A nanobody against a Rhodospirillales metal-dependent hydrolase

The target was a Rhodospirillales hydrolase of the endonuclease/exonuclease/phosphatase family: MTAPLKVISWNLWHRGGAVVGDLADLVEAERPDLLLMQEAKQPLESLVHFVGGTLHWQPMQRRVYGLAAWSPHDVESPYSVPLPVSPFPLRVPPRLAQLLFLDGIAFANVHLSHGQILNRRQLLAVAHATEGPTVIIGDCNAIGAIRIPDFVEVGPRSATHRLQTRLDRCLVRFLSCSGSRVLARGPSDHHPIEVLIEPKPRTTDRAAGAAPRHRATGSKVSVD

The starting binder was a 120-residue nanobody: QLQLVESGGGLVQAGGSMRLSCAASGTGDIYLAGWHRQAPGKQRELVARITDERIYYDDSVKGRFTISRDNTKNTVYLQMNSLKVEDTAVYYCAAEAFIDDNRSNEAFYWGQGTQVTVSS

This is the structural model for those sequences.
Amino acid sequence: MTAPLKVISWNLWHRGGAVVGDLADLVEAERPDLLLMQEAKQPLESLVHFVGGTLHWQPMQRRVYGLAAWSPHDVESPYSVPLPVSPFPLRVPPRLAQLLFLDGIAFANVHLSHGQILNRRQLLAVAHATEGPTVIIGDCNAIGAIRIPDFVEVGPRSATHRLQTRLDRCLVRFLSCSGSRVLARGPSDHHPIEVLIEPKPRTTDRAAGAAPRHRATGSKVSVD
Amino acid sequence: QLQLVESGGGLVQAGGSMRLSCAASGTGDIYLAGWHRQAPGKQRELVARITDERIYYDDSVKGRFTISRDNTKNTVYLQMNSLKVEDTAVYYCAAEAFIDDNRSNEAFYWGQGTQVTVSS
């Protein structure tokens, strides 16, 4: 039996939150297969010097932060998924999701808008950007239940933010989650969340059609 | 700006010991430091890493090498014991530091390297 994939999501809090040392300590303590980060800022690229692996960083337009993904595995460059925008796009910069693939599973790193109608539309856009086994995980800024066709909300049910809200969520399609927890918050205003994803993605229940499982795109931060 | 300067390298016989130092000068508050090495024809690899919370060692040196730091001297050390010919490399200090008083900005630095040669 192959061990579950350990996936950690953490909003780092770009205003003086988690830094490379906190991430290196987290990687050593937890040994995740994927660490997905929101509100990441340069120069997180030095993380690879201290823990090895592969790092991908995607800036968000007109923001001082973006999305980052780290893995001990050789993960190909993420695909960007443009998200539905606020009715005031000149004042509110658009967001994207970071989509990457490991072991035939799509992982979407998300940092969604605060509006509850808008962030649900953004989740739907992510859901439609892939076919087959998918994990959507990140800072959803969601309040209340999330209902997206073909997805089941998994992940921890405890508060994930210092204000006692549960903003950090995980949804899965065609996958099983064998465990989840909220980790110590550290210097961020968010806690990291951890989910254990079973690596055998496709089930015979309500599988998607014969469509291709995913597309690869190519670039990544290298260590020299 | 911070500058890292390694010292303490040289020639040593197998089984011997050596202590490397990495002195930091300039402005900056180091919160993460490490030692890397690069043998001829190979890629630079992490040997040891230290933060306020945790220490990491590569499996090839665990039990033989000890990383430590002295914050009063702004210096990071690597004590290398039971040295093997395979430990021959250029050793580089690396650090991540806060570069302003409010800890809002950080930067990464390499030292210039110091040669360690282990003879049989």

The site comprised two helical stretches of the target and their neighboring loops. It offered nonpolar surface at V19, V20, P43 and F50, polar side chains at S46 and H49, and acidic ones at D22, D25 and E28. Numbering runs sequentially along each chain and follows no antibody scheme. Every structure, and every verdict on whether binding rose, fell or held, was computed rather than measured.

The first mutant carried Y31L in CDR1, where the tyrosine had rested against target V19 and G21. Predicted binding was diminished relative to the starting design. No reliable pose emerged, so the new contacts were unknown, but leucine may have lacked the broad ring needed to cover this surface.

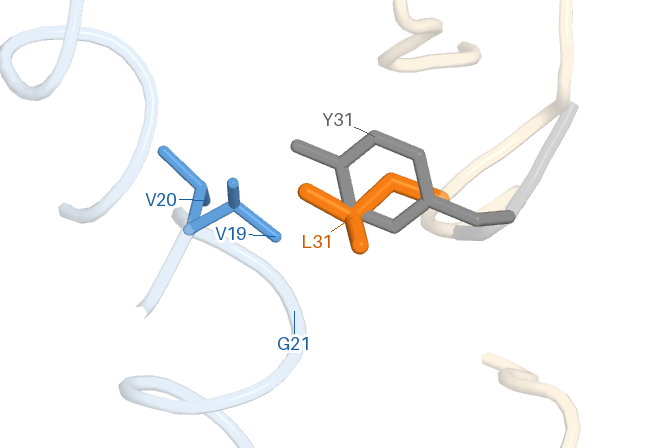
Y31L laid onto the earlier pose, with the old side chain gray, the new one orange, and target V19, V20 and G21 blue. Throughout, dashed lines are the polar contacts of just the one model drawn; the text follows the consensus of the predictions, so the two can differ.

S104G altered a CDR3 serine whose backbone hydrogen-bonded to target K41. When it was introduced into the running best, still the starting design, modelled binding declined. The mutant could not be placed with confidence. Glycine can make the same backbone bond, so added loop flexibility was a plausible cause.

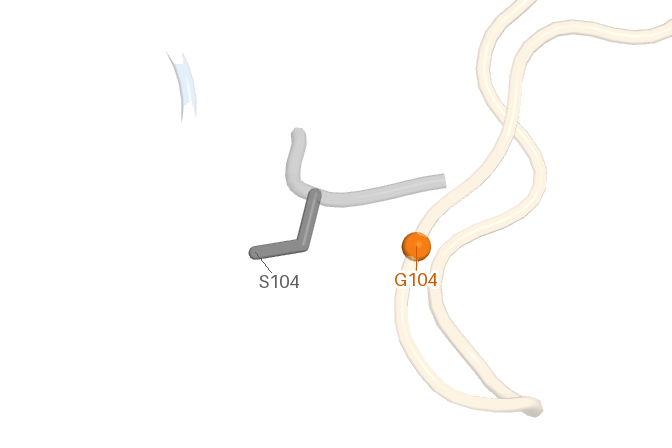
S104G laid onto the earlier pose, with no target residue close enough to be drawn.

F108Y added a hydroxyl to a CDR3 ring that lay against target S46, H49 and F50. Computed affinity turned out lower, and the pose was uncertain. The hydroxyl may have crowded these neighbors or been buried without a partner.

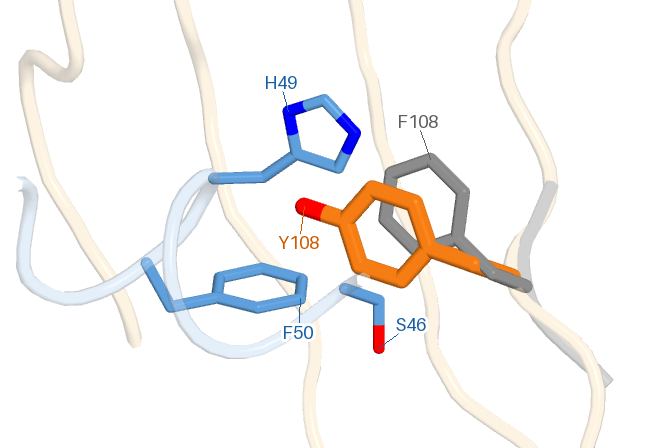
F108Y overlaid on the earlier pose beside target S46, H49 and F50.

G34W replaced a CDR1 glycine that only grazed target F50. Introduced into the running best, it produced a predicted loss in binding. There was no dependable structure, though the likely problem was too little room for an indole ring.

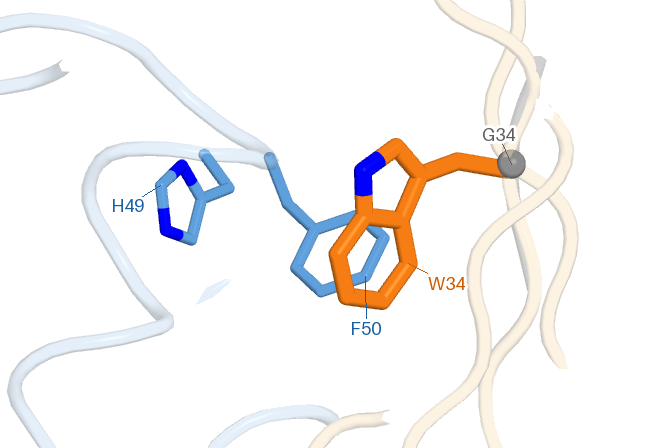
G34W overlaid on the earlier pose near target H49 and F50.

R49L removed a CDR2 arginine that touched target A24 and F50, formed a salt bridge with E28 and hydrogen-bonded to the F50 backbone. The computed verdict was unfavorable, with no trustworthy pose. Leucine could supply neither polar interaction, which probably accounted for the loss.

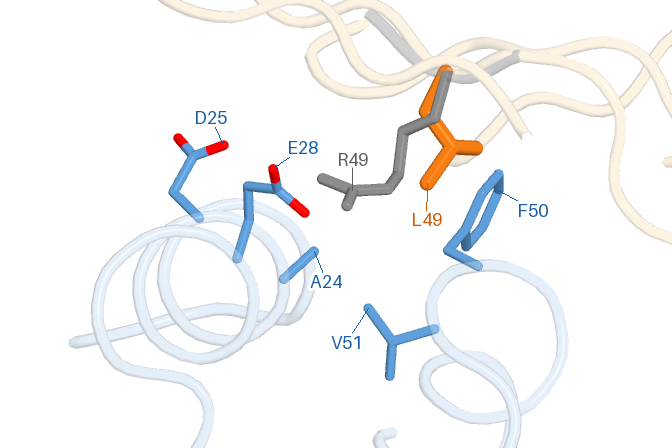
R49L laid onto the earlier pose among target A24, D25, E28, F50 and V51.

The next mutant, A95Y, enlarged a CDR3 alanine in marginal contact with target F50. Predicted binding was diminished, and the complex was poorly defined. So faint a contact explained little, although tyrosine might have disturbed the base of the loop.

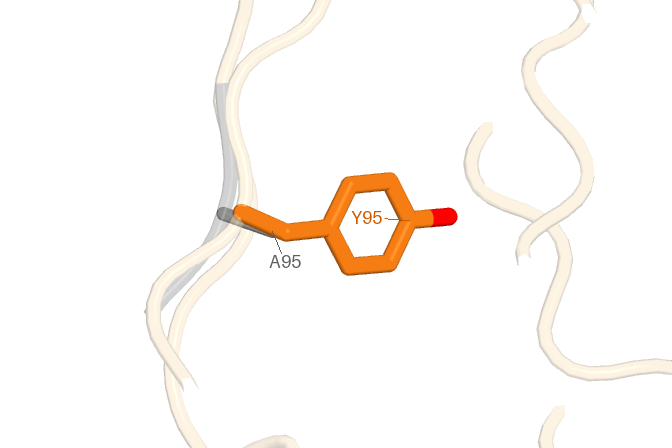
A95Y laid onto the earlier pose, with no target residue near enough to show.

R49M returned to the binder arginine that linked target E28 and the F50 backbone. When it was introduced, modelled binding declined, again without a reliable pose. Methionine is long and flexible, so this result, together with that of leucine, suggested that the position depended on arginine's charged, hydrogen-bonding tip.

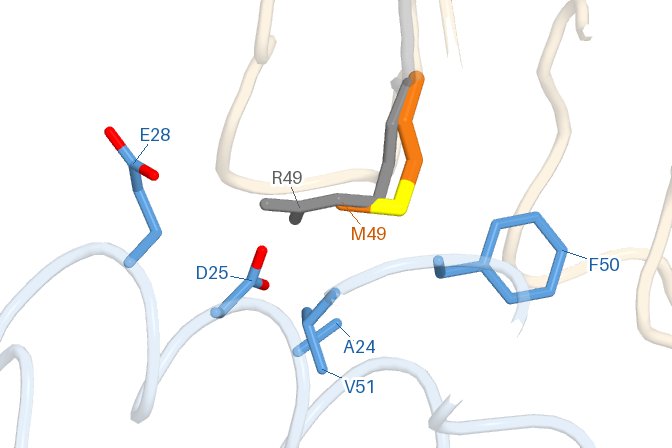
R49M laid onto the earlier pose among target A24, D25, E28, F50 and V51.

E96S shortened a CDR3 glutamate that leaned on target V20 and hydrogen-bonded to target S46. Predicted affinity came out lower. The new contacts could not be assigned confidently, but serine was probably too short to fill the space beside V20.

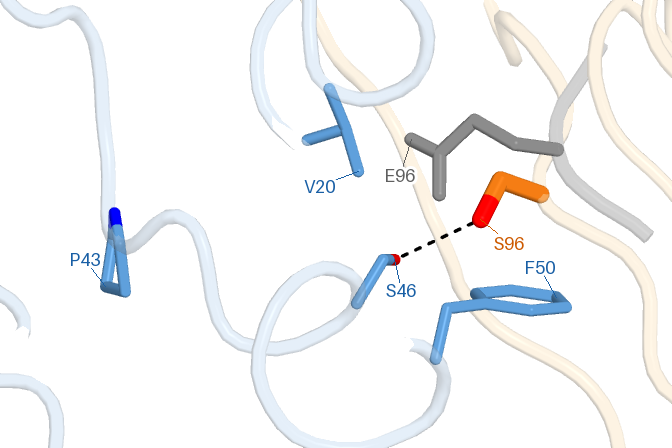
E96S with target V20, P43, S46 and F50.

R54Y exchanged a CDR2 arginine lying against target D25 for an aromatic residue. It produced a loss in computed binding and left the pose in doubt. A rigid, bulky ring may have suited this acidic patch poorly.

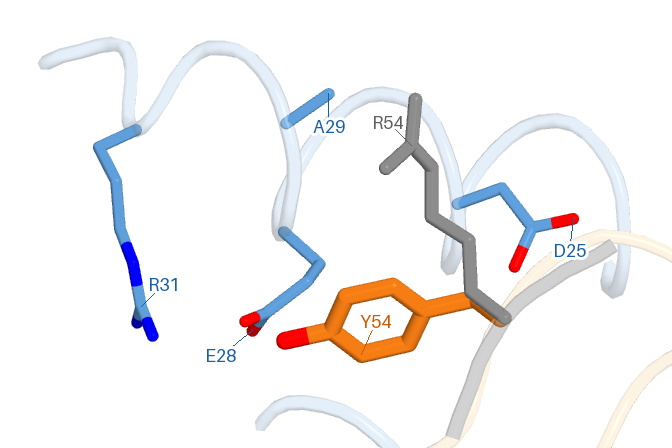
R54Y overlaid on the earlier pose near target D25, E28, A29 and R31.

E96M put methionine in place of the binder glutamate that contacted target V20 and S46. The predicted verdict was strongly favorable, and this mutant became the running best. M96 gave up the hydrogen bond but nestled against target V20, S46 and F50. Elsewhere, binder Y31 gained a hydrogen bond to the target G21 backbone, while binder E106 now touched target V20 and bonded to its backbone. This largely nonpolar hollow apparently preferred a long, uncharged side chain. Serine had also removed the charge, so filling the space seemed to matter too.

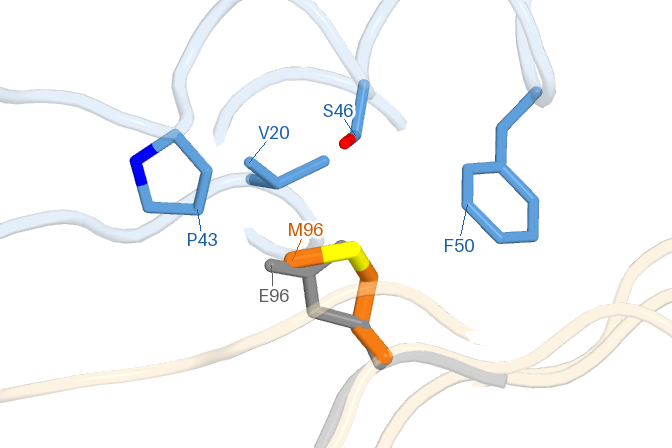
E96M with target V20, P43, S46 and F50.

Mutant R54N, built on E96M, changed an arginine that now touched target D25 and A29. Predicted binding was roughly preserved, and the substitution was not carried forward. N54 hydrogen-bonded to target D25, while binder H36 lost its packing against target H49. These changes may have offset each other, and a positive charge at binder position 54 appeared dispensable.

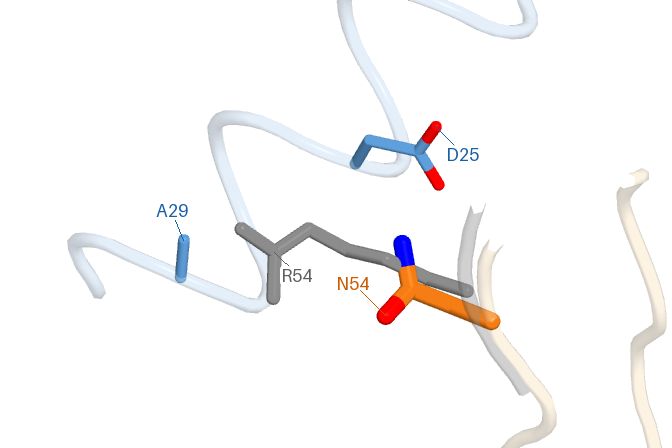
R54N with target D25 and A29.

E106S trimmed a CDR3 glutamate that contacted target V19, V20 and P43 and hydrogen-bonded to the V20 backbone. When it was introduced, modelled binding improved, and the double mutant became the running best. S106 merely brushed target P43, and binder Y31 lost hydrogen bonds to the backbone of target V20 and G21. However, new packing joined binder L32 to target G21, binder M96 to target P43, and binder R103 to target G16. Removing a carboxylate from nonpolar surroundings may have lowered the cost of shedding water and let the loops settle differently.

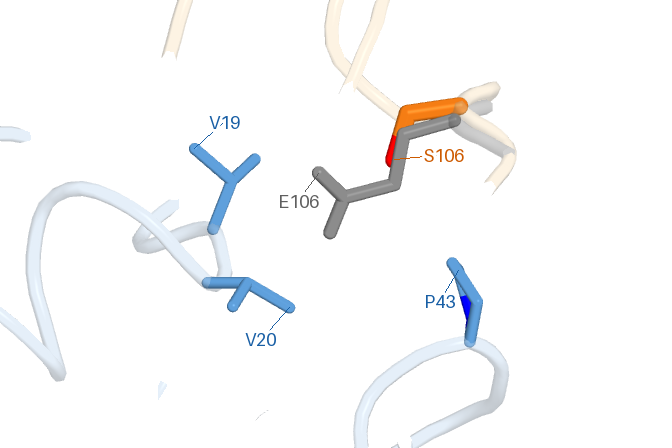
E106S with target V19, V20 and P43.

G34L, added to the double mutant, revisited the binder glycine at the edge of target F50. Computed affinity turned out far lower, with no credible pose. As with tryptophan, the simplest inference was that a bulky side chain did not fit.

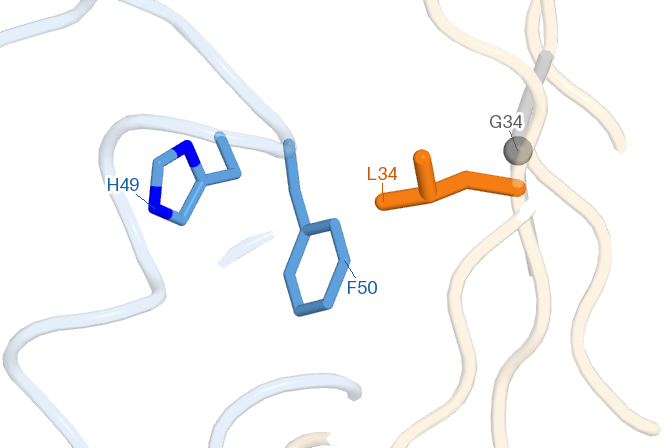
G34L with target H49 and F50.

Y31R replaced the CDR1 tyrosine, which now spanned target V19, V20 and G21. Introduced into the running best, it produced a large predicted loss in binding. Its contacts could not be established, but the results for both arginine and leucine suggested that this stretch favored a flat aromatic ring.

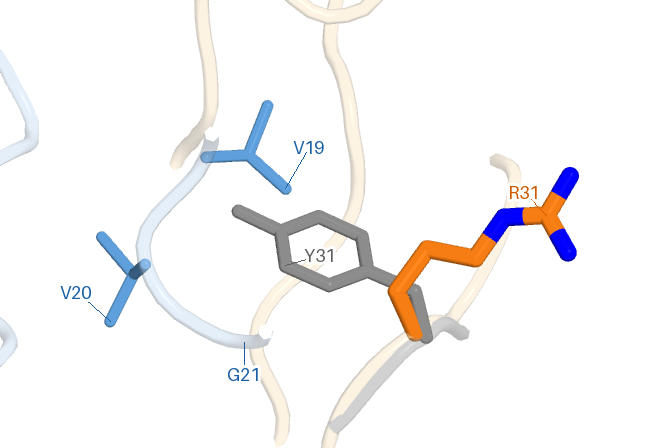
Y31R laid onto the earlier pose beside target V19, V20 and G21.

The best design overall carried E96M and E106S. It had a confidently modelled interface and was predicted to bind far better than the start.

Its sequence was: QLQLVESGGGLVQAGGSMRLSCAASGTGDIYLAGWHRQAPGKQRELVARITDERIYYDDSVKGRFTISRDNTKNTVYLQMNSLKVEDTAVYYCAAMAFIDDNRSNSAFYWGQGTQVTVSS

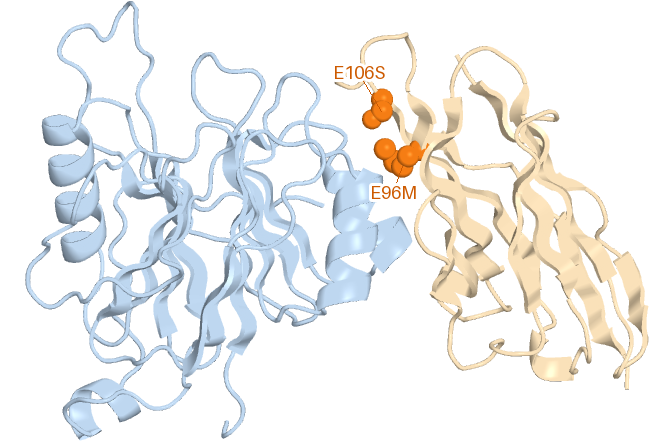
The final complex, with the target pale blue, the binder pale orange, and the side chains introduced by E96M and E106S as orange spheres.

The predictions favored a binder that enclosed target V20 and F50 in nonpolar side chains. Binder M96 and L32 touched both, while binder L46, A94 and F108 added cover around F50. Aromatic rings flanked this core, with binder Y31 and F98 on target V19, and binder F108 and W110 on target H49. The acidic patch suited polar partners: in the final model, binder R49 paired with target E28, binder R103 with target D22, and binder T51 with target D25. Several of these positions were never varied, so their roles rested on the modelled structure alone.

Among the binder positions tested, the predictions favored a long hydrophobic side chain at 96, a small neutral one at 106, tyrosine at 31, arginine at 49, serine over glycine at 104 and phenylalanine over tyrosine at 108. Position 54 accepted arginine or asparagine. They argued against bulk at 34 and 95, tyrosine at 54, nonpolar replacements at 49, and glutamates against the nonpolar surface around target V20.